Point mutations in a minibinder against a Stenotrophomonas response regulator

The target was a response regulator from Stenotrophomonas, possibly a single domain of it.

Target sequence: MPEARPSERNVHRGDDDQIPLPETIVIADANPWVRRELNQHLHPHFGADTIADARSPSEVLQQIADPRCRVLVIDPCMPTIGQTDGIPLLRRVCCLRRDLQILVLARQPQNLLRDKALPRQIAHVCGKNISAAWLRRFIDRALAEAEAA

Starting minibinder: MEEVIKKLEKFIKIRPETKGEYGVFIKPIKEMEDKKERKEAIKDLIKMIMGQSPEYAETVKALGIDEFLFEN

Folding the sequences together gives this model.
């Protein structure tokens, strides 16, 4: 059945959060155990369809190319040729998506924060010991900022 | 609960390398209206700081910040 939907013209004034858009949040980490744990914490609050995974730098770049992605939670230290600290990946992400809300989730956040080369777009660098409740709060705030822009 | 927030700000001054990681929690905590949620958010932050390293846990204890973990 074809479906030219009249409802597609139904514009919600500020109600987009009632029906989360698919793949609005990207969780990027090379470690499958970290991704599983993060999804377990985040799915009840955001919905599984809202979250997409990225396992490598190329998957990060593919996911953020879609403008539906508004929030990126990323451990930038992914195995790549010639990359050990993840700063080049973060620069590439910021160059491609200046509107993207980025939360860095790092094993050693002080190492990244000590490096003055961190792009200004990266306002939040947190340790992986962040509580699930605080991670949810930061993502909620990032989504709200993306909506206000 | 304002007292523990001031102590957390003092922790960041004593350990200025922590400002980038833990300073970003202070404004959201101050903006919380629900007292119960605010208390749990502060407790979560204290546990995160103490778990980061023995040196940070010692500083938290020296400032009396860990006492808040037992507040009702």
């Amino acid at each position: 059945m074809p479906e030219a939907r009249p409802s597609e013209r139904n514009v919600h004034r500020g109600d987009d959060d009632q029906i989360p858009l698919p793949e609005t949040i990207v969780i990027a980490d090379a470690n499958p155990w970290v991704r599983r744990e993060l999804n377990q914490h985040l799915h009840p609050h955001f919905g599984a369809d809202t979250i997409a995974d990225a396992r490598s730098p190329s998957e990060v770049l593919q996911q953020i190319a879609d403008p539906r992605c508004r929030v990126l939670v990323i451990d930038p230290c992914m195995p790549t040729i010639g990359q050990t600290d993840g700063i080049p990946l973060l620069r590439r992400v910021c160059c491609l998506r200046r509107d993207l809300q980025i939360l860095v989730l790092a094993r050693q956040p002080q190492n990244l924060l000590r490096d003055k080369a961190l792009p200004r777009q990266i306002a939040h660098v947190c340790g992986k010991n962040i509580s699930a409740a605080w991670l949810r709060r930061f993502i909620d705030r990032a989504l709200a900022e993306a909506e206000a822009a | 609960m304002e007292e523990v927030i001031k102590k957390l700000e003092k922790f960041i001054k004593i350990r200025p390398e922590t400002k980038g990681e833990y300073g970003v929690f202070i404004k959201p905590i101050k903006e919380m209206e629900d007292k119960k949620e605010r208390k749990e958010a502060i407790k979560d932050l204290i546990k995160m700081i103490m778990g980061q390293s023995p040196e940070y846990a010692e500083t938290v204890k020296a400032l009396g910040i860990d006492e808040f973990l037992f507040e009702n």

All structures and binding effects here came from computational predictions of the complex, and none was measured.

The first design made Gln52Met in the starting binder, which served as the reference, and predicted binding went down. Gln52 sat in the binder's third helix and only grazed the target's Asn129, and methionine did the same. The contacts therefore did not explain the loss, although a purely nonpolar side chain may be a poor match for this edge of the site.

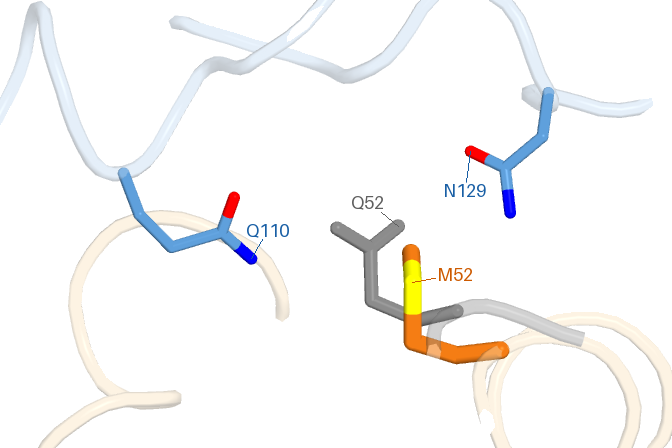
Gln52Met near the target's Gln110 and Asn129, with the old side chain in gray, the new one in orange and target residues in blue. Here and below, any dashes link polar atoms that lie close in one sampled model; the text counts only contacts that most of the models share.

Asp44Glu against the reference was a tie in predicted binding. Asp44, also in the third helix, had rested against the target's Ser131. Glutamate, longer by one carbon, hydrogen bonded to that serine and formed a salt bridge with the target's Arg137. These contacts looked attractive but brought no net gain, perhaps because the binder's Glu37 already paired with that arginine. Asp44 stayed.

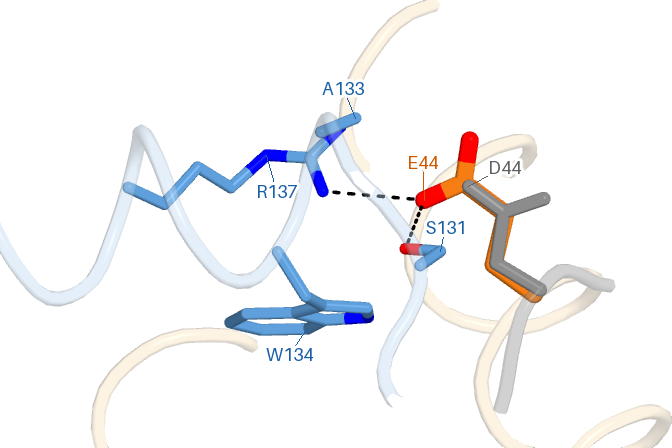
Asp44Glu with the target's Ser131, Ala133, Trp134 and Arg137.

According to the prediction, the Glu31Tyr variant bound much worse than the reference. Glu31, in the binder's second helix, had formed a salt bridge with the target's Arg141. With tyrosine there, the binder could not be placed reliably on the target. An aromatic ring can stack against arginine, but here it apparently could not stand in for a negative charge.

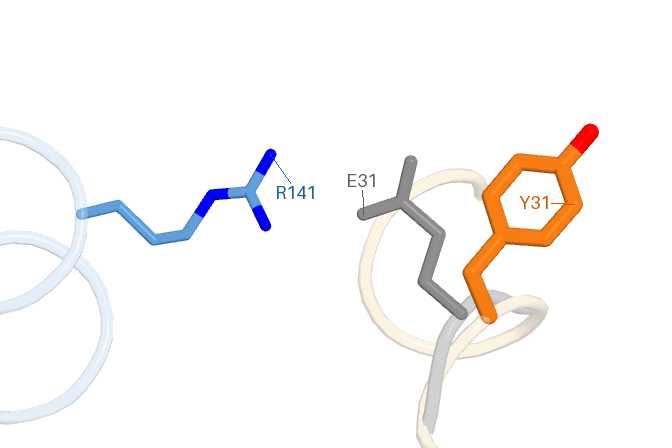
Glu31Tyr overlaid on the reference pose, beside the target's Arg141.

The model estimated that Ala41Pro sharply diminished binding. Ala41, in the third helix, had packed against the target's Trp134 and hydrogen bonded to it through the backbone. The variant gave no trustworthy complex. Proline lacks the amide hydrogen needed within a helix, so it probably distorted the very stretch of backbone that met the tryptophan.

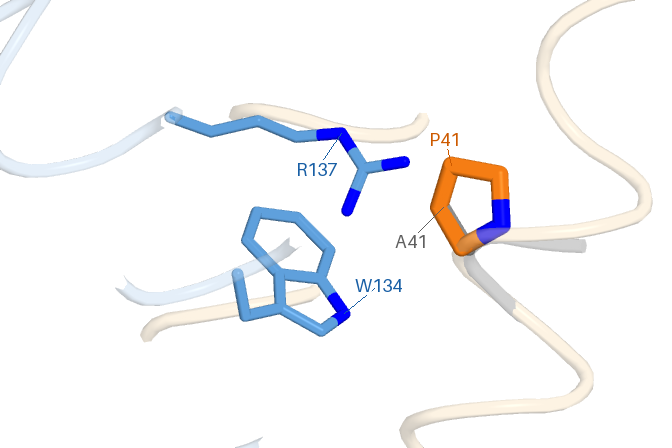
Ala41Pro with the target's Trp134 and Arg137.

Glu31Arg was likely a major setback. It put a positive charge where the binder's glutamate had paired with the target's Arg141, and the binding mode became uncertain. Swapping attraction for repulsion was the simplest explanation, though the tyrosine result suggested that losing the acid could be costly enough by itself.

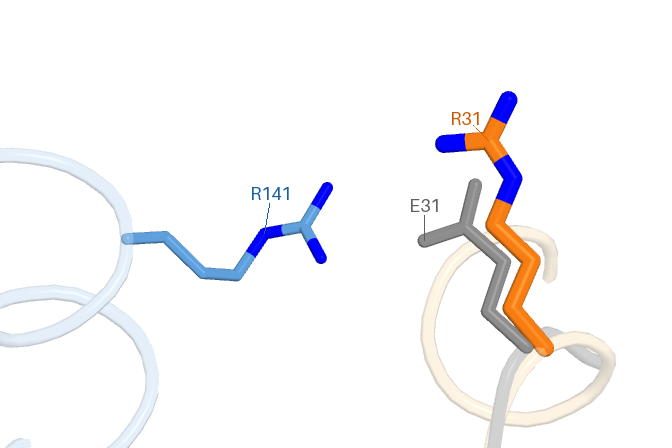
Glu31Arg overlaid on the reference pose, next to the target's Arg141.

With Asp44Tyr in the binder, predicted binding fell steeply. The small aspartate had fitted against the target's Ser131, whereas the tyrosine variant had no dependable pose from which to read contacts. Since glutamate had been tolerated, the trouble was presumably the bulk of the ring, the missing charge, or both.

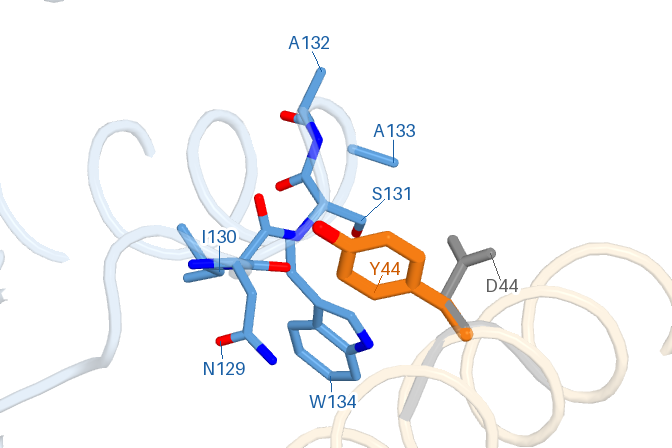
Asp44Tyr overlaid on the reference pose, by the target's stretch from Asn129 to Trp134.

Glu21Tyr against the reference gave a large predicted advantage to the reference. Glu21, in the second helix, had packed on the target's Pro109 and hydrogen bonded to its Gln110. Tyrosine kept the proline contact and also lay against the target's Cys126 and Gly127, but the hydrogen bond was gone. Touching more of the target evidently did not make up for giving up the carboxylate.

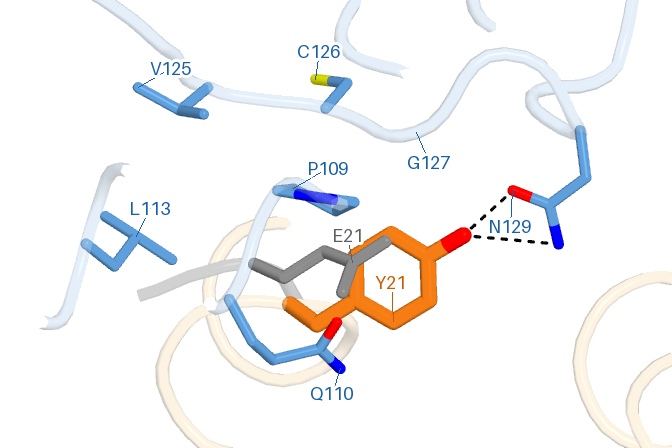
Glu21Tyr with target residues including Pro109, Gln110, Cys126 and Gly127.

The prediction had the Met32Ser variant binding far worse than the reference. Met32, in the loop between the binder's second and third helices, had lain against the target's Trp134 and Arg137. No reliable complex emerged with serine. A side chain that short and polar probably could not cover the tryptophan ring or the hydrocarbon stem of the arginine.

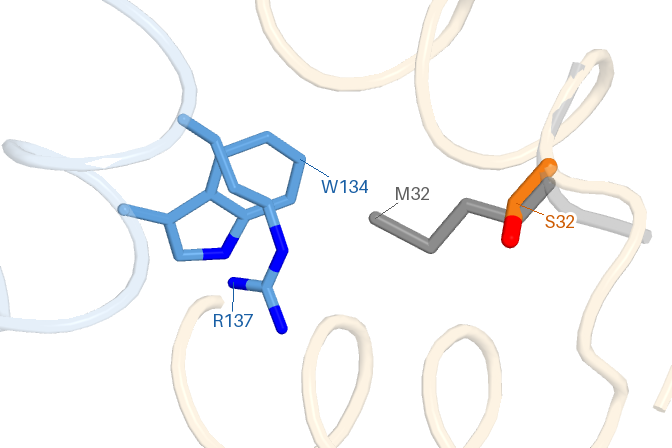
Met32Ser overlaid on the reference pose, with the target's Trp134 and Arg137.

By the model's estimate, Glu31Asp diminished binding. Aspartate kept the negative charge but hardly reached the target's Arg141, and the salt bridge disappeared. The penalty was smaller than with tyrosine or arginine. Together, these variants suggested that binder position 31 needed both an acid and the length of glutamate to deliver it.

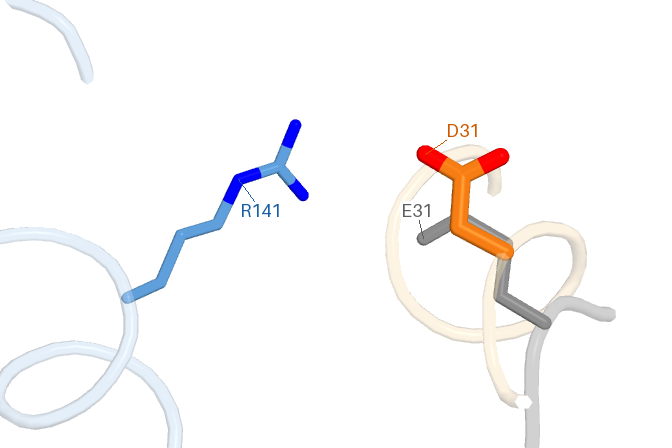
Glu31Asp beside the target's Arg141.

Asp44Arg was predicted to be a serious step backward. In place of the compact acid against the target's Ser131, it put a long, positive side chain within range of the target's Arg137, and the pose was no longer dependable. Repulsion may have contributed, but uncharged tyrosine had also fared badly. The common thread seemed to be that this position preferred a modestly sized acid.

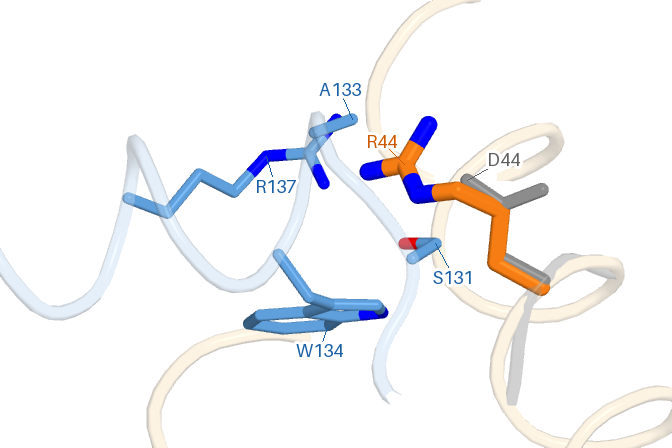
Asp44Arg overlaid on the reference pose, with the target's Ser131, Ala133, Trp134 and Arg137.

When Pro28Ser was made, predicted binding went up. Pro28, in the second helix, had packed on the target's Trp134 and Arg141. Serine kept the tryptophan contact and hydrogen bonded to the arginine, while the binder's Glu21 and Phe25 both gained packing on the target's Cys126. Removing a proline may have let the helix settle more closely along the target, so the new hydrogen bond need not have been the whole story. This design became the reference.

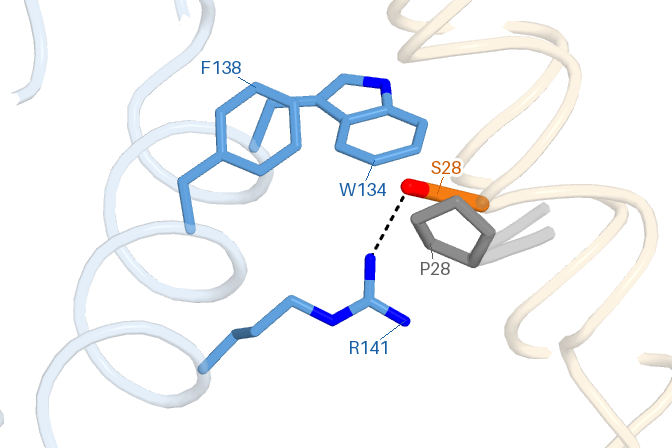
Pro28Ser with the target's Trp134, Phe138 and Arg141.

Ser28Lys against the new reference came out heavily in favor of the reference in the prediction. Serine had fitted against the target's Trp134 and bonded to its Arg141, but the lysine variant could not be docked with any certainty. Proline and serine are both compact, so a long side chain probably crowded this spot while also bringing a positive charge up to the arginine.

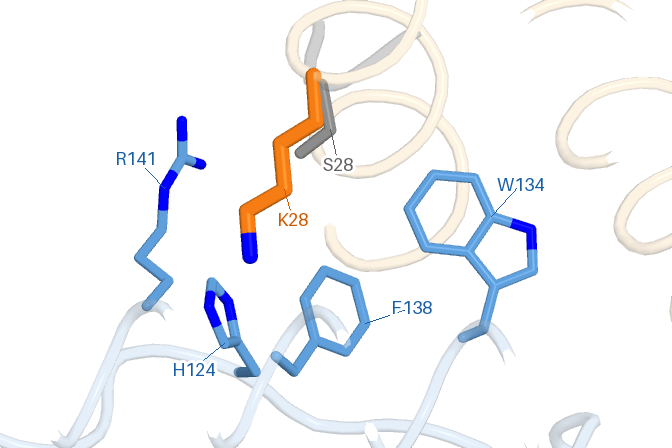
Ser28Lys overlaid on the reference pose, among the target's His124, Trp134, Phe138 and Arg141.

According to the prediction, the Ala41Met variant bound better than the reference. Methionine retained alanine's packing and backbone hydrogen bond with the target's Trp134 and extended to its Ala133 and Arg137. A flexible, nonpolar chain seemed to fill space that alanine had left open. Nearby polar contacts shifted too: the binder's Ser28 switched its hydrogen bond from Arg141 to Arg137, and its Asp44 gained a hydrogen bond to Ser131 while losing a salt bridge that it made to Arg137 in the reference. The design carrying Pro28Ser and Ala41Met became the reference.

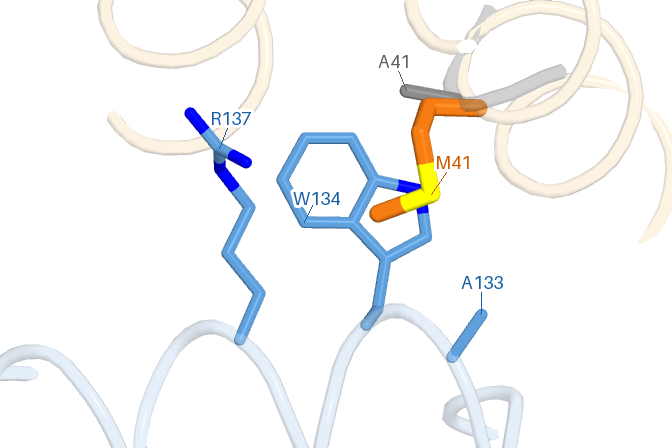
Ala41Met with the target's Ala133, Trp134 and Arg137.

The model estimated that Met41Glu greatly weakened binding. Methionine's packing on the target's Ala133, Trp134 and Arg137 gave way to a complex too uncertain to interpret. An acid near arginine might sound appealing, but this position pressed against a tryptophan and an alanine, where shielding a carboxylate from water would probably be expensive.

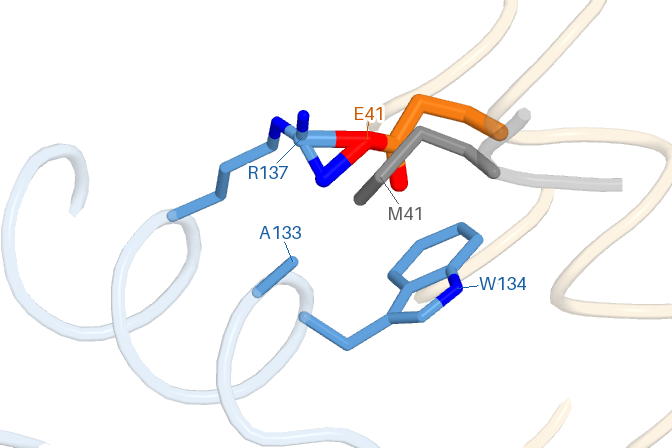
Met41Glu with the target's Ala133, Trp134 and Arg137.

Met32Ile was likely a wash. Isoleucine still packed on the target's Arg137 but lost methionine's contact with Trp134, and the binder's Ser28 lost its hydrogen bond to Arg137. Set beside the serine result, this suggested that nonpolar bulk at this loop position mattered more than touching the tryptophan itself. Met32 was retained.

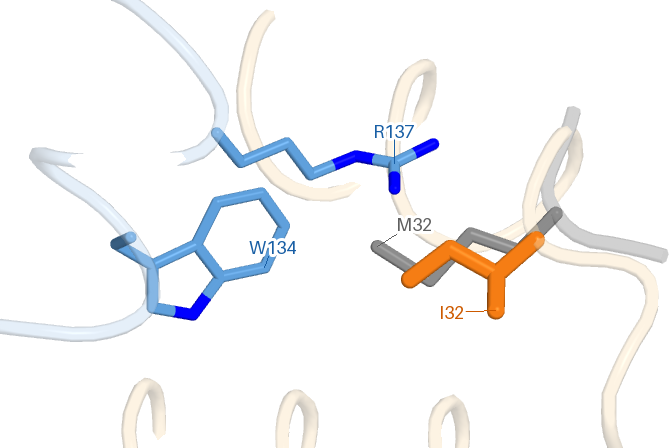
Met32Ile with the target's Trp134 and Arg137.

Putting Gln52Arg into the binder raised predicted binding. In the reference as it then stood, Gln52 hydrogen bonded to the backbone of the target's Arg107. Arginine instead packed on the target's Pro109, and the binder's Glu21 lost its hydrogen bond to Gln110. The contacts alone did not account well for the gain. Given the earlier methionine result, a long chain that could lie on the proline while ending in a polar group may have suited this edge. This design became the reference, with Pro28Ser and Ala41Met carried along.

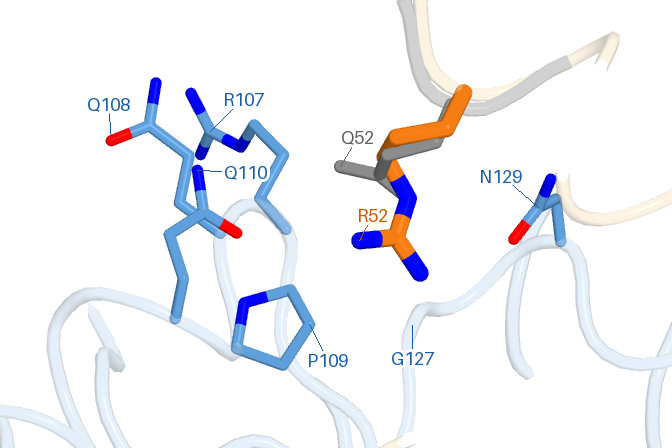
Gln52Arg with target residues including Arg107, Pro109, Gln110 and Asn129.

Glu21Phe against that reference left the reference far ahead in predicted binding. By then Glu21 packed on the target's Pro109 and Cys126 and hydrogen bonded to the backbone of its Gly127. Phenylalanine has no group to make such a bond, and its variant had no convincing pose. As with tyrosine, a ring appeared to be a poor substitute for a slim side chain with a hydrogen-bond acceptor at its tip.

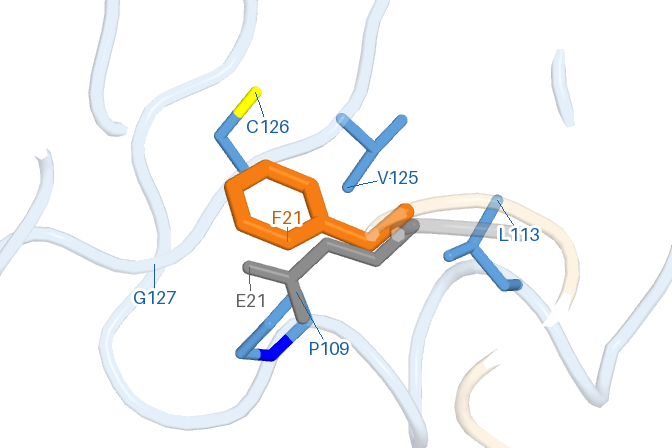
Glu21Phe overlaid on the reference pose, near the target's Pro109, Leu113, Cys126 and Gly127.

The Met41Ile variant was predicted to bind much worse than the reference. Methionine had reached across the target's Ala133, Trp134 and Arg137, whereas isoleucine yielded no reliable placement. Being hydrophobic was apparently not enough. Isoleucine branches right next to the backbone, which may have obstructed the close approach to Trp134 that both alanine and methionine allowed.

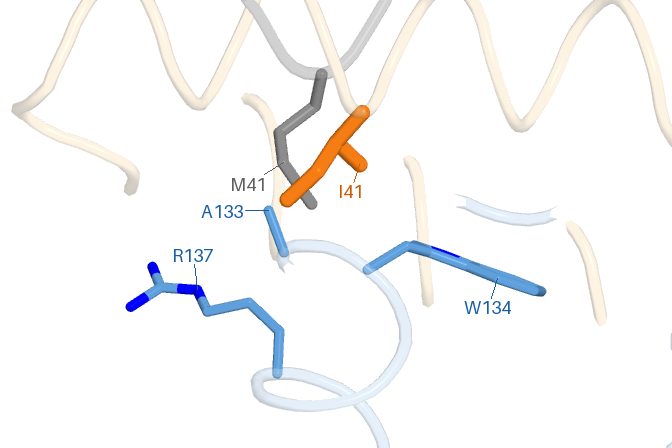
Met41Ile with the target's Ala133, Trp134 and Arg137.

The best design overall carried Pro28Ser, Ala41Met and Gln52Arg. It was predicted to bind far better than the starting binder, and its interface was modelled with confidence.

Final sequence: MEEVIKKLEKFIKIRPETKGEYGVFIKSIKEMEDKKERKEMIKDLIKMIMGRSPEYAETVKALGIDEFLFEN

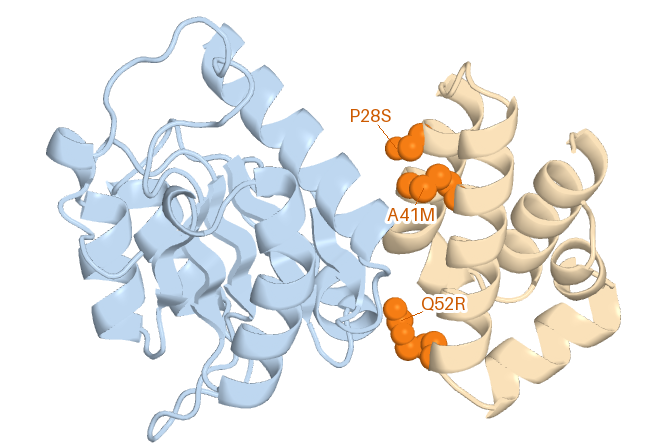
The final complex, with the target in pale blue, the binder in pale orange and the side chains that differ from the start as orange spheres.

Overall, the predictions favored a binder that surrounded the target's Trp134 with nonpolar and compact side chains. In the final model, binder residues Phe25, Ser28, Ile29, Met32, Met41 and Met48 all packed on it. Phe25 also covered the target's Cys126, Ile130 and Phe138, and Met48 lay on its Ile130 and Ser131, though neither of those binder residues was mutated. Binder position 41 did best with unbranched methionine, position 28 with small serine, and position 32 with methionine or isoleucine.

Around that core, the predictions favored acids of the right length: glutamate at binder position 31 for the target's Arg141, glutamate at 21 for the Gly127 backbone, and aspartate or glutamate at 44 by Ser131. The binder's untested Glu37 paired with Arg137. A positive charge was favored at position 52, against the target's Pro109, where methionine had been a loss. The substitutions to avoid were basic residues at 28, 31 and 44, aromatic rings at 21, 31 and 44, shorter side chains such as aspartate at 31 or serine at 32, and proline, glutamate or isoleucine at 41.